# Mutating a minibinder against a Natrinema DUF7344 protein

The target is a DUF7344 domain-containing protein from Natrinema, possibly a single domain of it.

Target sequence: MVSVGRVLELLAEQRRRYALYCLEDRDDPLSVAELAAAVARMEQTDGEISADRRNRIELSLKHTHLPMVEQTSFVEYDSTASTVRLTDKPPAFEELLTVAETLEEPA

Starting design: HIDLPELNRLFRIFRAGLRPLIGREGVRASVRVVGGRAVVDIRIFKKNLSEETKREIAELIEVFYRYARKLQ

Modelled complex:
């Protein structure tokens, strides 16, 4: 069972939040490259998304954020295949993720 | 220099995490900036919290301060 403190830690950085929003409600794994592109779009306010920025996001996901998220029982990161998916979301995680989404998106 | 929008988001997620542990009427929490530093005030009115609940509250507070420090 995941504690609310652990959930807050997963949600404490914007890039991790955006990655989790992208994975929400998906049944199939997403490649880390596809996830990085989606996160880059969420972080963008104006202008173009450069390949360099997308690559930097991908590296941060691979080396920092996804290893942290993988420590939970409800996220699967296959580092060999470079894919990630959410499996089963505990109620505490679902509730706090919804709060975070509401704060970051127009109501 | 404080990233105030991100601090406020983090604080509100933290406050939402307190609700399943204590209930809305059992706690009041606020954050403000004083002298360029974030100050958090947490008041717990609920009595007879289990030791497990106390530990979860302490963990939640620790996580909040660890990440809030990165924003200052």
């Amino acid at each position: 069972m995941v504690s609310v403190g652990r959930v807050l830690e997963l949600l404490a950085e914007q890039r991790r939040r955006y990655a989790l929003y992208c994975l929400e409600d998906r049944d199939d794994p997403l490649s880390v490259a596809e996830l990085a592109a989606a996160v880059a779009r969420m972080e963008q306010t104006d202008g173009e998304i450069s390949a360099d920025r997308r690559n930097r996001i991908e590296l941060s996901l691979k080396h920092t954020h996804l290893p942290m998220v993988e420590q939970t029982s409800f996220v699967e990161y296959d580092s060999t295949a470079s894919t990630v998916r959410l499996t089963d979301k505990p109620p505490a995680f679902e509730e706090l993720l919804t709060v975070a989404e509401t704060l970051e998106e127009p109501a | 220099h404080i990233d105030l929008p991100e601090l406020n988001r983090l604080f509100r997620i933290f406050r939402a995490g307190l609700r399943p542990l204590i209930g809305r009427e059992g706690v009041r929490a606020s954050v403000r900036v004083v002298g360029g530093r974030a100050v958090v005030d947490i008041r717990i009115f609920k009595k007879n919290l289990s030791e497990e609940t106390k530990r979860e509250i302490a963990e939640l507070i620790e996580v909040f301060y660890r990440y809030a420090r990165k924003l200052q």

The 72-residue binder rests on the target with two helices. On helix 1, Leu10, Ile13 and Phe14 gather around target Leu8, while Glu6 forms a salt bridge with target Arg17. On helix 2, Leu60 and Val63 lie over target Gly5 and Leu8, and Arg66 and Tyr67 engage target Glu9.

All structures and binding outcomes here come from computation rather than experiment. Each candidate mutates the baseline, the best binder so far, and is compared with it.

## P20D

Problem: Is predicted binding impaired by P20D?

Solution: Yes, severely, so the baseline stays. Binder Pro20 in helix 1 only grazes target Val4, and the Asp20 candidate has no reliable pose. A charge may be unwelcome beside that hydrophobic side chain.

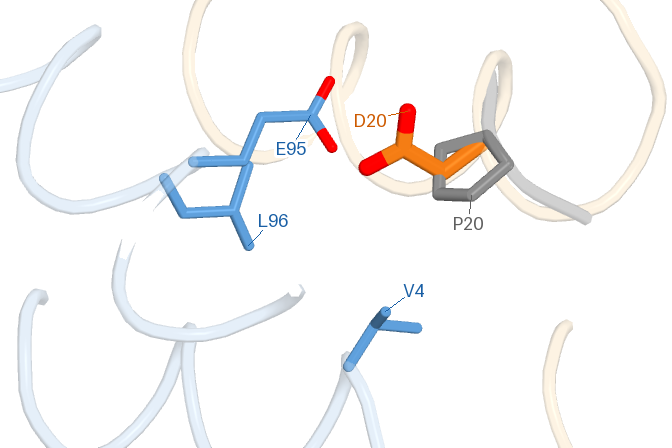
P20D laid onto the earlier pose near target Val4, Glu95 and Leu96, with the old side chain gray, the new one orange and target residues blue. Here and below, any dashes link polar atoms that lie close in one sampled model; a bond that most other predictions lack is treated as absent in the text.

## E6V and F64P

Problem: Would E6V with F64P hurt the binder's modelled grip?

Solution: Yes, it would weaken it greatly, and both are dropped. Binder Glu6 pairs with target Arg17, and binder Phe64 brushes target Leu8; the candidate cannot be placed with confidence. Valine cannot form the salt bridge, and proline probably disrupts helix 2, though the effects are not separated.

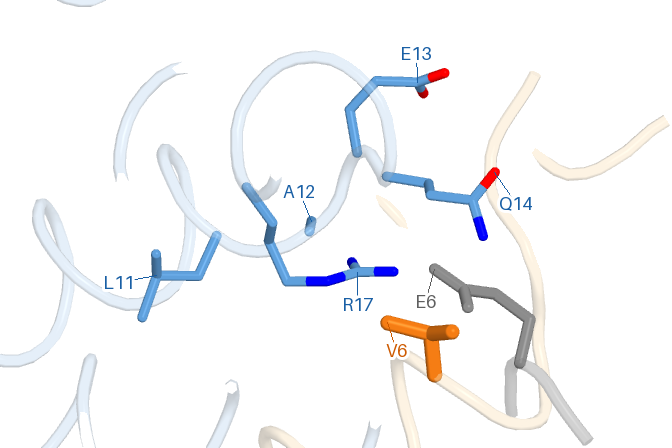
E6V near target Ala12, Gln14 and Arg17.

## R19K and Y67R

Problem: Do R19K and Y67R make the binder bind better in the model?

Solution: No, it is predicted to bind far worse, and neither is kept. Binder Arg19 has no stable contact, whereas Tyr67 in helix 2 hydrogen-bonds to target Glu9 and rests on Ala12 and Glu13. Arginine could in principle pair with those acids, but no dependable pose emerges to explain the loss.

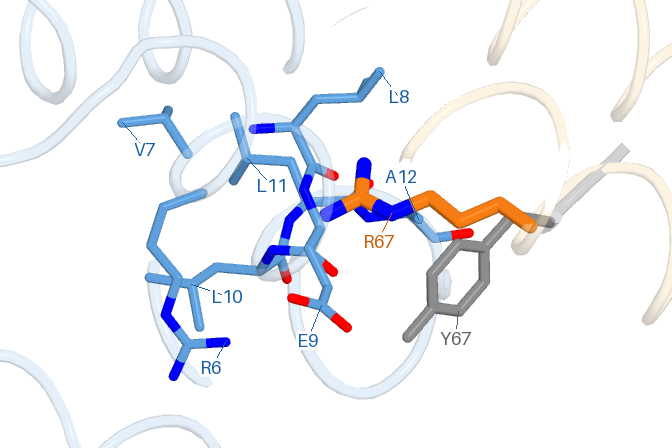
Y67R laid onto the earlier pose near target Leu8, Glu9 and Ala12.

## A16W and P20S

Problem: Do A16W and P20S give better computed affinity than the baseline has?

Solution: No, poorer, so the baseline stands. In helix 1, Ala16 touches target Val99, while Trp16 leans on target Leu96 instead. Ser20, like proline, hardly reaches target Val4. Binder Tyr67 gains a hydrogen bond to target Arg16, but packing on target Ala100 and Gly5 is lost, suggesting that the bulky tryptophan shifts the binder.

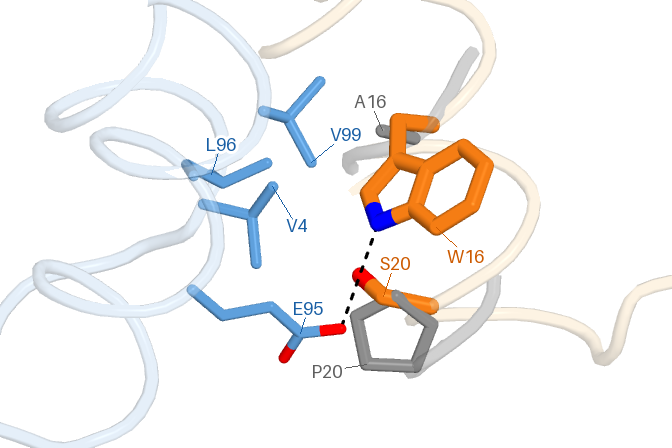
A16W and P20S near target Val4, Leu96 and Val99.

## E56K

Problem: How would you describe the predicted impact of E56K on binding?

Solution: Strongly negative, and it is discarded. Binder Glu56 in helix 2 skims target Ser3; with lysine, the pose becomes uncertain. Ser3 lies at the start of a target helix, where exposed backbone NH groups tend to favor a negative charge over a positive one, which may explain the result.

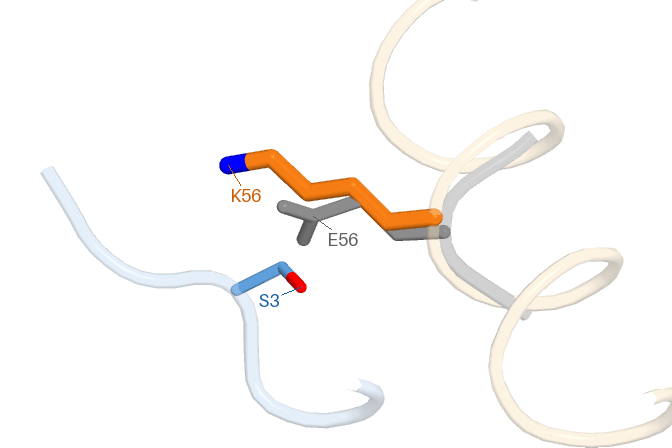
E56K laid onto the earlier pose beside target Ser3.

## P5V and R9I

Problem: What do P5V and R9I do to predicted affinity?

Solution: They raise it, and both enter the baseline. Binder Arg9 in helix 1 sits near the like charge of target Arg17. Ile9 removes that pairing and still packs against target Glu104, while binder Ile13 gains target Leu96. Position 5 makes no lasting contact either way. Reduced repulsion is a plausible cause, though replacing proline may also steady the helix.

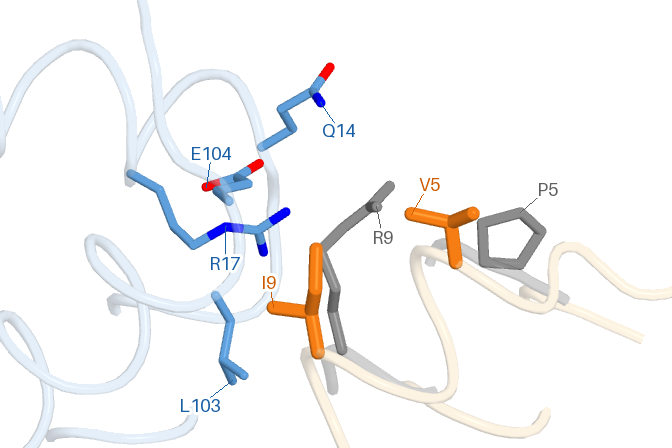
R9I and P5V with target Arg17, Leu103 and Glu104.

## L10P and V63Q

Problem: Is modelled binding impaired by L10P with V63Q?

Solution: Yes, badly, and neither is retained. In the baseline, binder Leu10 meets target Ala12, and binder Val63 covers target Gly5, Leu8 and Glu9. The candidate finds no convincing pose. Proline may break helix 1, and the longer, polar glutamine may fit poorly against the target helix.

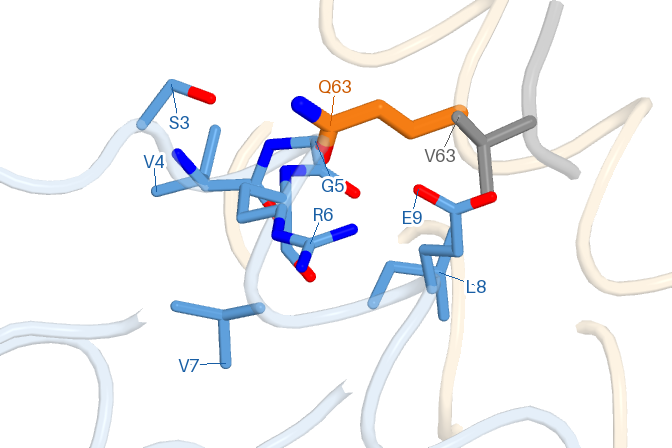
V63Q laid onto the earlier pose near target Gly5, Leu8 and Glu9.

## R43E

Problem: Would R43E hurt the binder's predicted grip?

Solution: No, it would improve it, and R43E joins the baseline. Position 43 lies on the binder's second strand, with no consistent target contact as either arginine or glutamate. The contacts do not explain the gain; an effect on the binder's own fold or overall charge is possible.

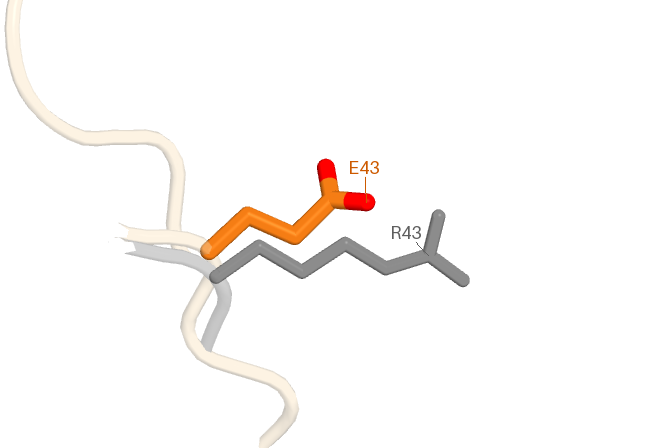
R43E, with no target residue close enough to draw.

## P20Y and F64Y

Problem: Do P20Y and F64Y make the modelled binder bind better?

Solution: Yes, predicted binding goes up, and both are carried forward. Where Pro20 only grazes target Val4, Tyr20 packs against Val4, Pro91 and Ala92. Binder Tyr64, like phenylalanine, just brushes target Leu8. Binder Ala16 gains target Leu96, and binder Glu56 settles on target Ser3 and hydrogen-bonds to the Val4 backbone, though Tyr67 leaves target Glu13. The ring at 20 looks the likelier contributor because it covers more hydrophobic surface, but neither mutation is tested alone.

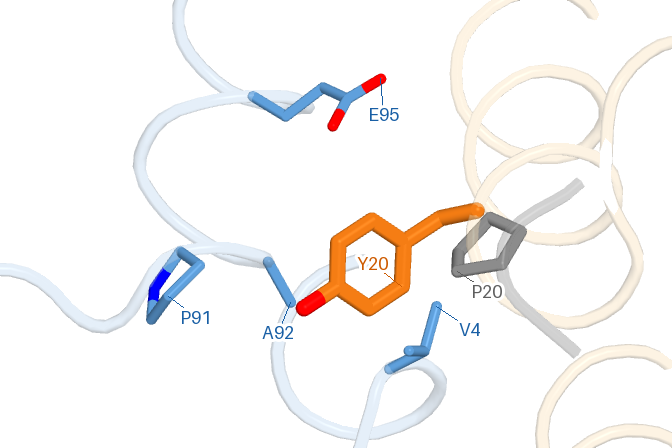
P20Y with target Val4, Pro91, Ala92 and Glu95.

## E6S and L60N

Problem: Do E6S and L60N give better computed affinity than the baseline has?

Solution: No, about equal, so the baseline is unchanged. Binder Ser6 gives up both the salt bridge to target Arg17 and an unfavorable approach to target Glu104, which may cancel out. Binder Asn60 only skims target Val4, Gly5 and Leu8, where leucine packs. The contacts do not show why that loss is tolerated.

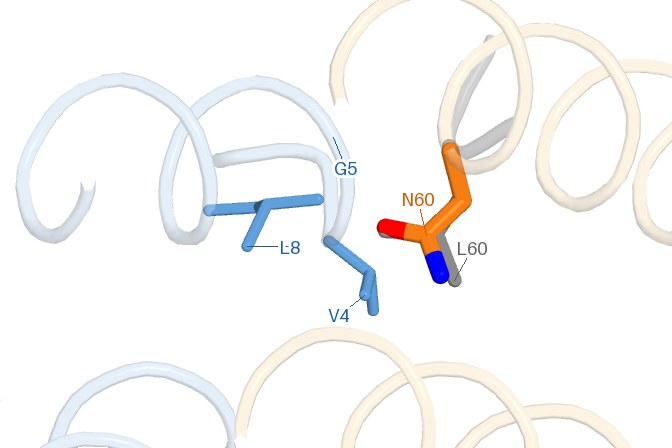
L60N near target Val4, Gly5 and Leu8.

## R12K and G17M

Problem: How would you describe the modelled impact of R12K with G17M on binding?

Solution: Very negative, and both are set aside. Binder Lys12 rests on target Leu103 as arginine does. Binder Gly17 scarcely touches target Val4 and Leu96, while Met17 presses on these plus Val7 and Leu8. Meanwhile, binder Leu10 loses target Leu8, and Ile13 and Ala16 lose target Leu96. Methionine probably props helix 1 away from the surface.

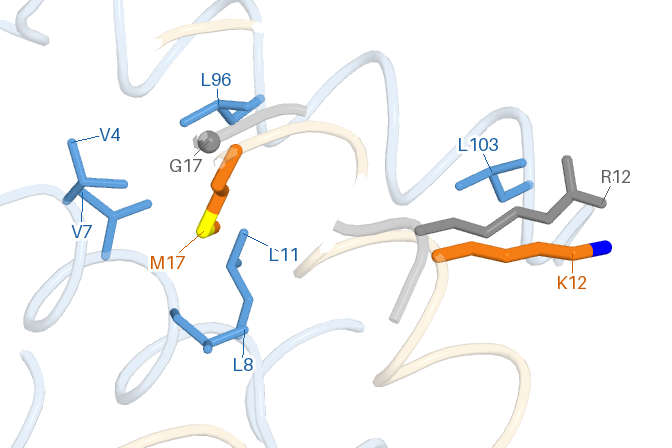
G17M and R12K with target Val4, Val7, Leu8, Leu96 and Leu103.

## E6A

Problem: What does E6A do to predicted affinity?

Solution: It leaves it about the same and is not adopted. Alanine loses the attraction to target Arg17 along with the repulsion from target Glu104. This single mutation suggests that binder Glu6 adds little overall, and it casts more suspicion on the proline in the earlier E6V and F64P candidate.

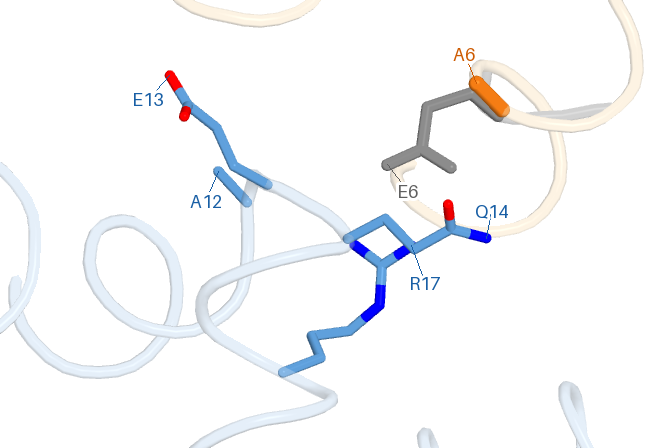
E6A near target Ala12, Gln14 and Arg17.

## I9T and Y67E

Problem: Is computed binding impaired by I9T with Y67E?

Solution: No, it is roughly preserved, and the baseline stays. Binder Thr9 gives up packing on target Glu104 and lightly touches target Arg17 and Leu103. Binder Glu67 still rests on target Ala12 but trades the hydrogen bond to target Glu9 for a like-charge encounter. The contacts predict a cost that does not appear, so these positions may have some latitude.

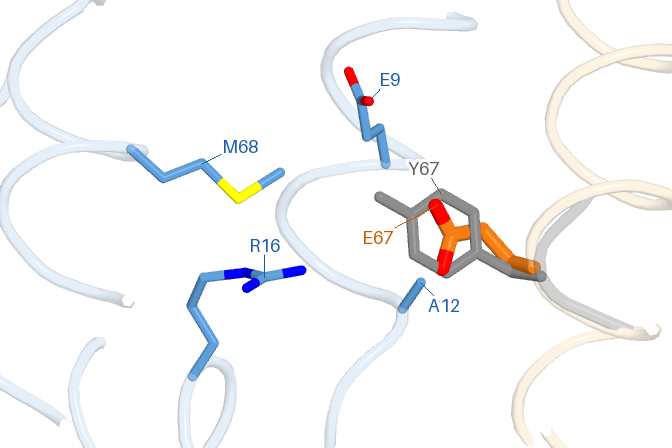
Y67E near target Glu9, Ala12 and Arg16.

## L60I and Y64R

Problem: Would L60I with Y64R hurt the binder's modelled grip?

Solution: Yes, it would weaken it, so neither is kept. Binder Ile60 retains target Val4 and Leu8 but loses Gly5, and binder Arg64 loses tyrosine's faint touch on Leu8. Binder Tyr20 and Tyr67 gain contacts at the edges, yet Leu10 and Ile13 come off target Leu8, and Ile13 off target Leu96. Those central losses appear to matter more.

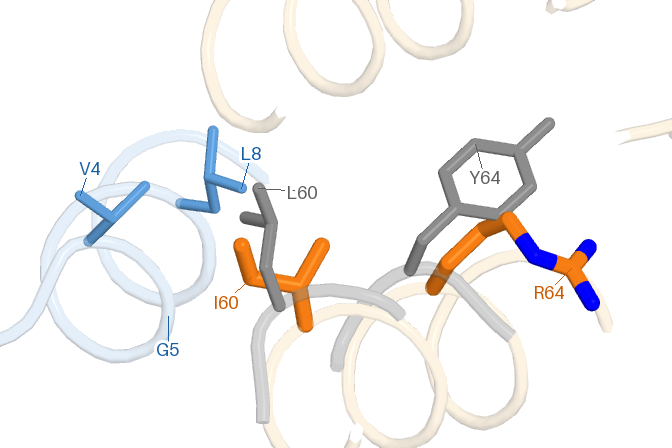
L60I and Y64R near target Val4, Gly5 and Leu8.

## R66K

Problem: Does R66K make the binder bind better in the model?

Solution: No, predicted binding stays about the same, and Arg66 remains. Lysine in this helix 2 position keeps the salt bridge to target Glu9, so either positive side chain seems to serve.

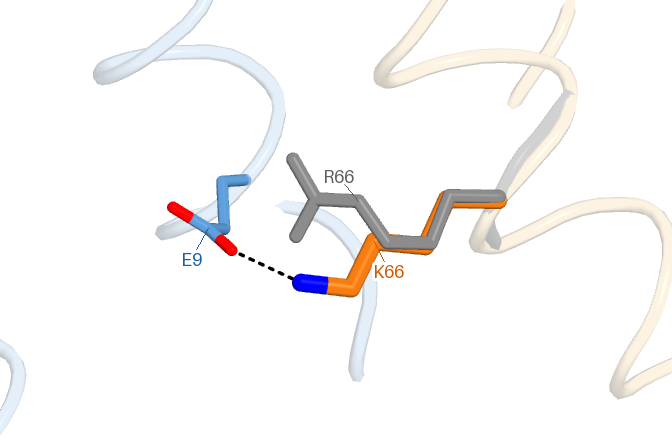
R66K beside target Glu9.

## I13F and E56Q

Problem: Do I13F and E56Q give better predicted affinity than the baseline has?

Solution: No, much poorer, and both are dropped. Binder Gln56 preserves glutamate's contacts with target Ser3 and Val4, though not its charge. Binder Ile13 nestles among target Leu8, Leu11, Leu96 and Ala100; Phe13 leaves Leu96 and spreads to Arg17, Val99 and Leu103. Binder Ile9 also loses target Glu104. The ring may be too large here, though the lost charge could contribute.

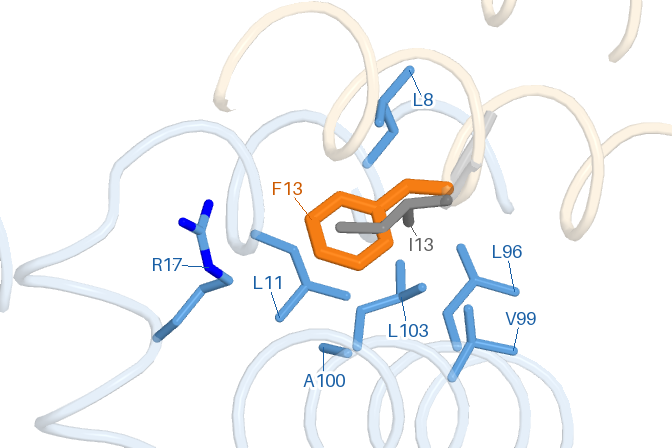
I13F with target Leu8, Leu11, Leu96, Val99 and Ala100.

## I9Y and F14I

Problem: How would you describe the computed impact of I9Y with F14I on binding?

Solution: Sharply negative, and the baseline holds. Binder Tyr9 reaches well beyond isoleucine, hydrogen-bonding to target Arg17, Tyr21, Glu104 and the Ala100 backbone. However, binder Ile14 hardly reaches target Leu8, which phenylalanine covers. Binder Leu10 also loses Leu8, and Ile13 loses target Leu96 and Ala100. New polar bonds apparently cannot repay the loosened hydrophobic center.

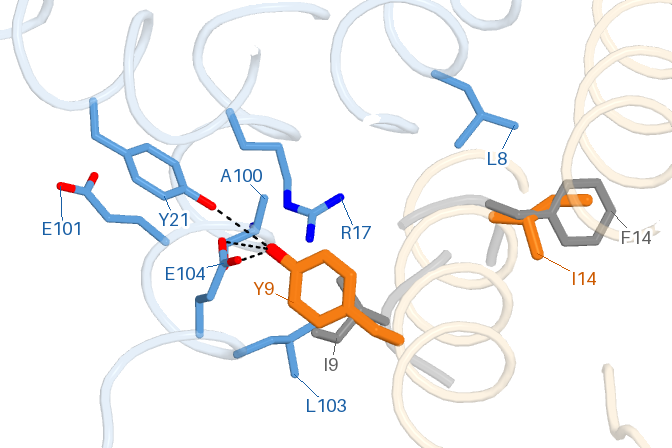
I9Y and F14I with target Leu8, Arg17, Tyr21, Ala100 and Glu104.

## Y20F

Problem: What does Y20F do to modelled affinity?

Solution: It makes little difference, so Tyr20 stays. Binder Phe20 keeps the packing on target Val4, Pro91 and Ala92 and adds Glu95. The ring, rather than its hydroxyl, seems to be what this site uses.

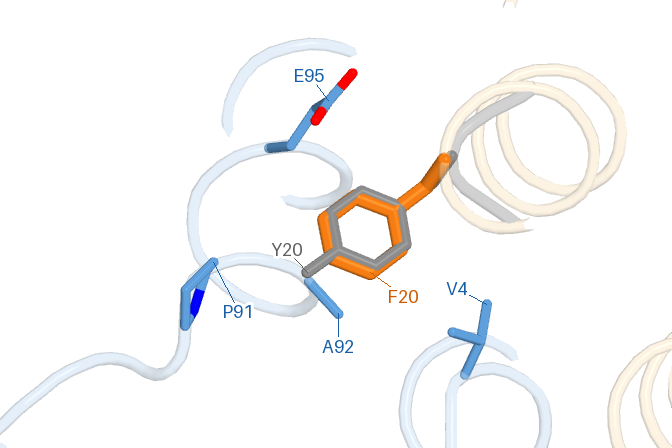
Y20F with target Val4, Pro91, Ala92 and Glu95.

## L10N and L60I

Problem: Is predicted binding impaired by L10N with L60I?

Solution: Yes, impaired, and neither is adopted. Binder Leu10 packs on target Leu8 and Ala12, whereas Asn10 only skims Leu11, Ala12 and Arg17. Binder Ile60 again loses target Gly5. Despite small gains at the edges, binder Ile13 and Phe14 both leave target Leu8, and Ile13 leaves target Leu96. Either the polar asparagine or the branched isoleucine could unsettle this cluster.

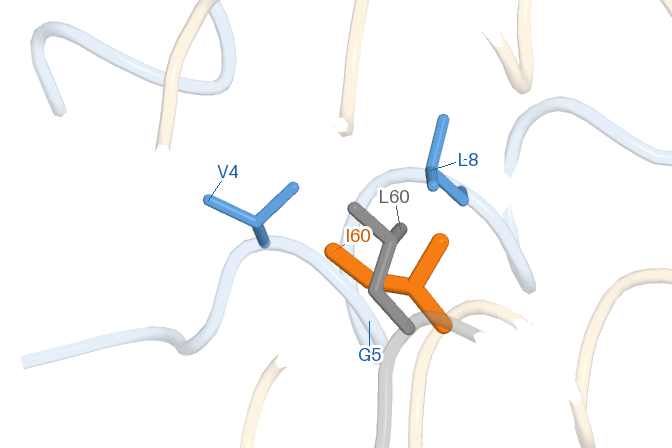
L60I near target Val4, Gly5 and Leu8.

## What this target wants from a binder

The best design carries P5V, R9I, P20Y, R43E and F64Y. It is predicted to bind far better than the starting design, with a confidently modelled interface.

Final design: HIDLVELNILFRIFRAGLRYLIGREGVRASVRVVGGRAVVDIEIFKKNLSEETKREIAELIEVYYRYARKLQ

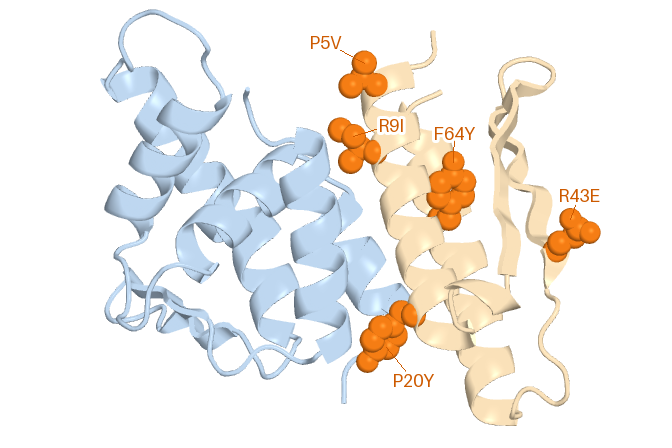
The final complex, with the target pale blue, the binder pale orange and side chains that differ from the start as orange spheres.

The predictions favor a close hydrophobic fit around target Leu8 and Leu96. Binder Leu10, Ile13 and Phe14 carry it on helix 1, with small Ala16 and Gly17 apparently letting the helix sit close. Val63 and Leu60 support it from helix 2, although one candidate tolerates asparagine at 60. At binder position 20, tyrosine or phenylalanine suits target Val4, Pro91 and Ala92.

At the edges, the models favor a modest, uncharged side chain at binder position 9, glutamate at 56 by the start of the target helix, and arginine or lysine at 66 opposite target Glu9. Position 6 accepts small residues, and Glu43 helps for reasons the contacts do not reveal.

The predictions argue against aspartate at 20, lysine at 56 and, less certainly because they come from paired mutations, prolines within the helices, isoleucine at 60 and extra bulk at 13, 16 or 17. Above all, they disfavor gaining contacts at the rim at the expense of packing on target Leu8 and Leu96.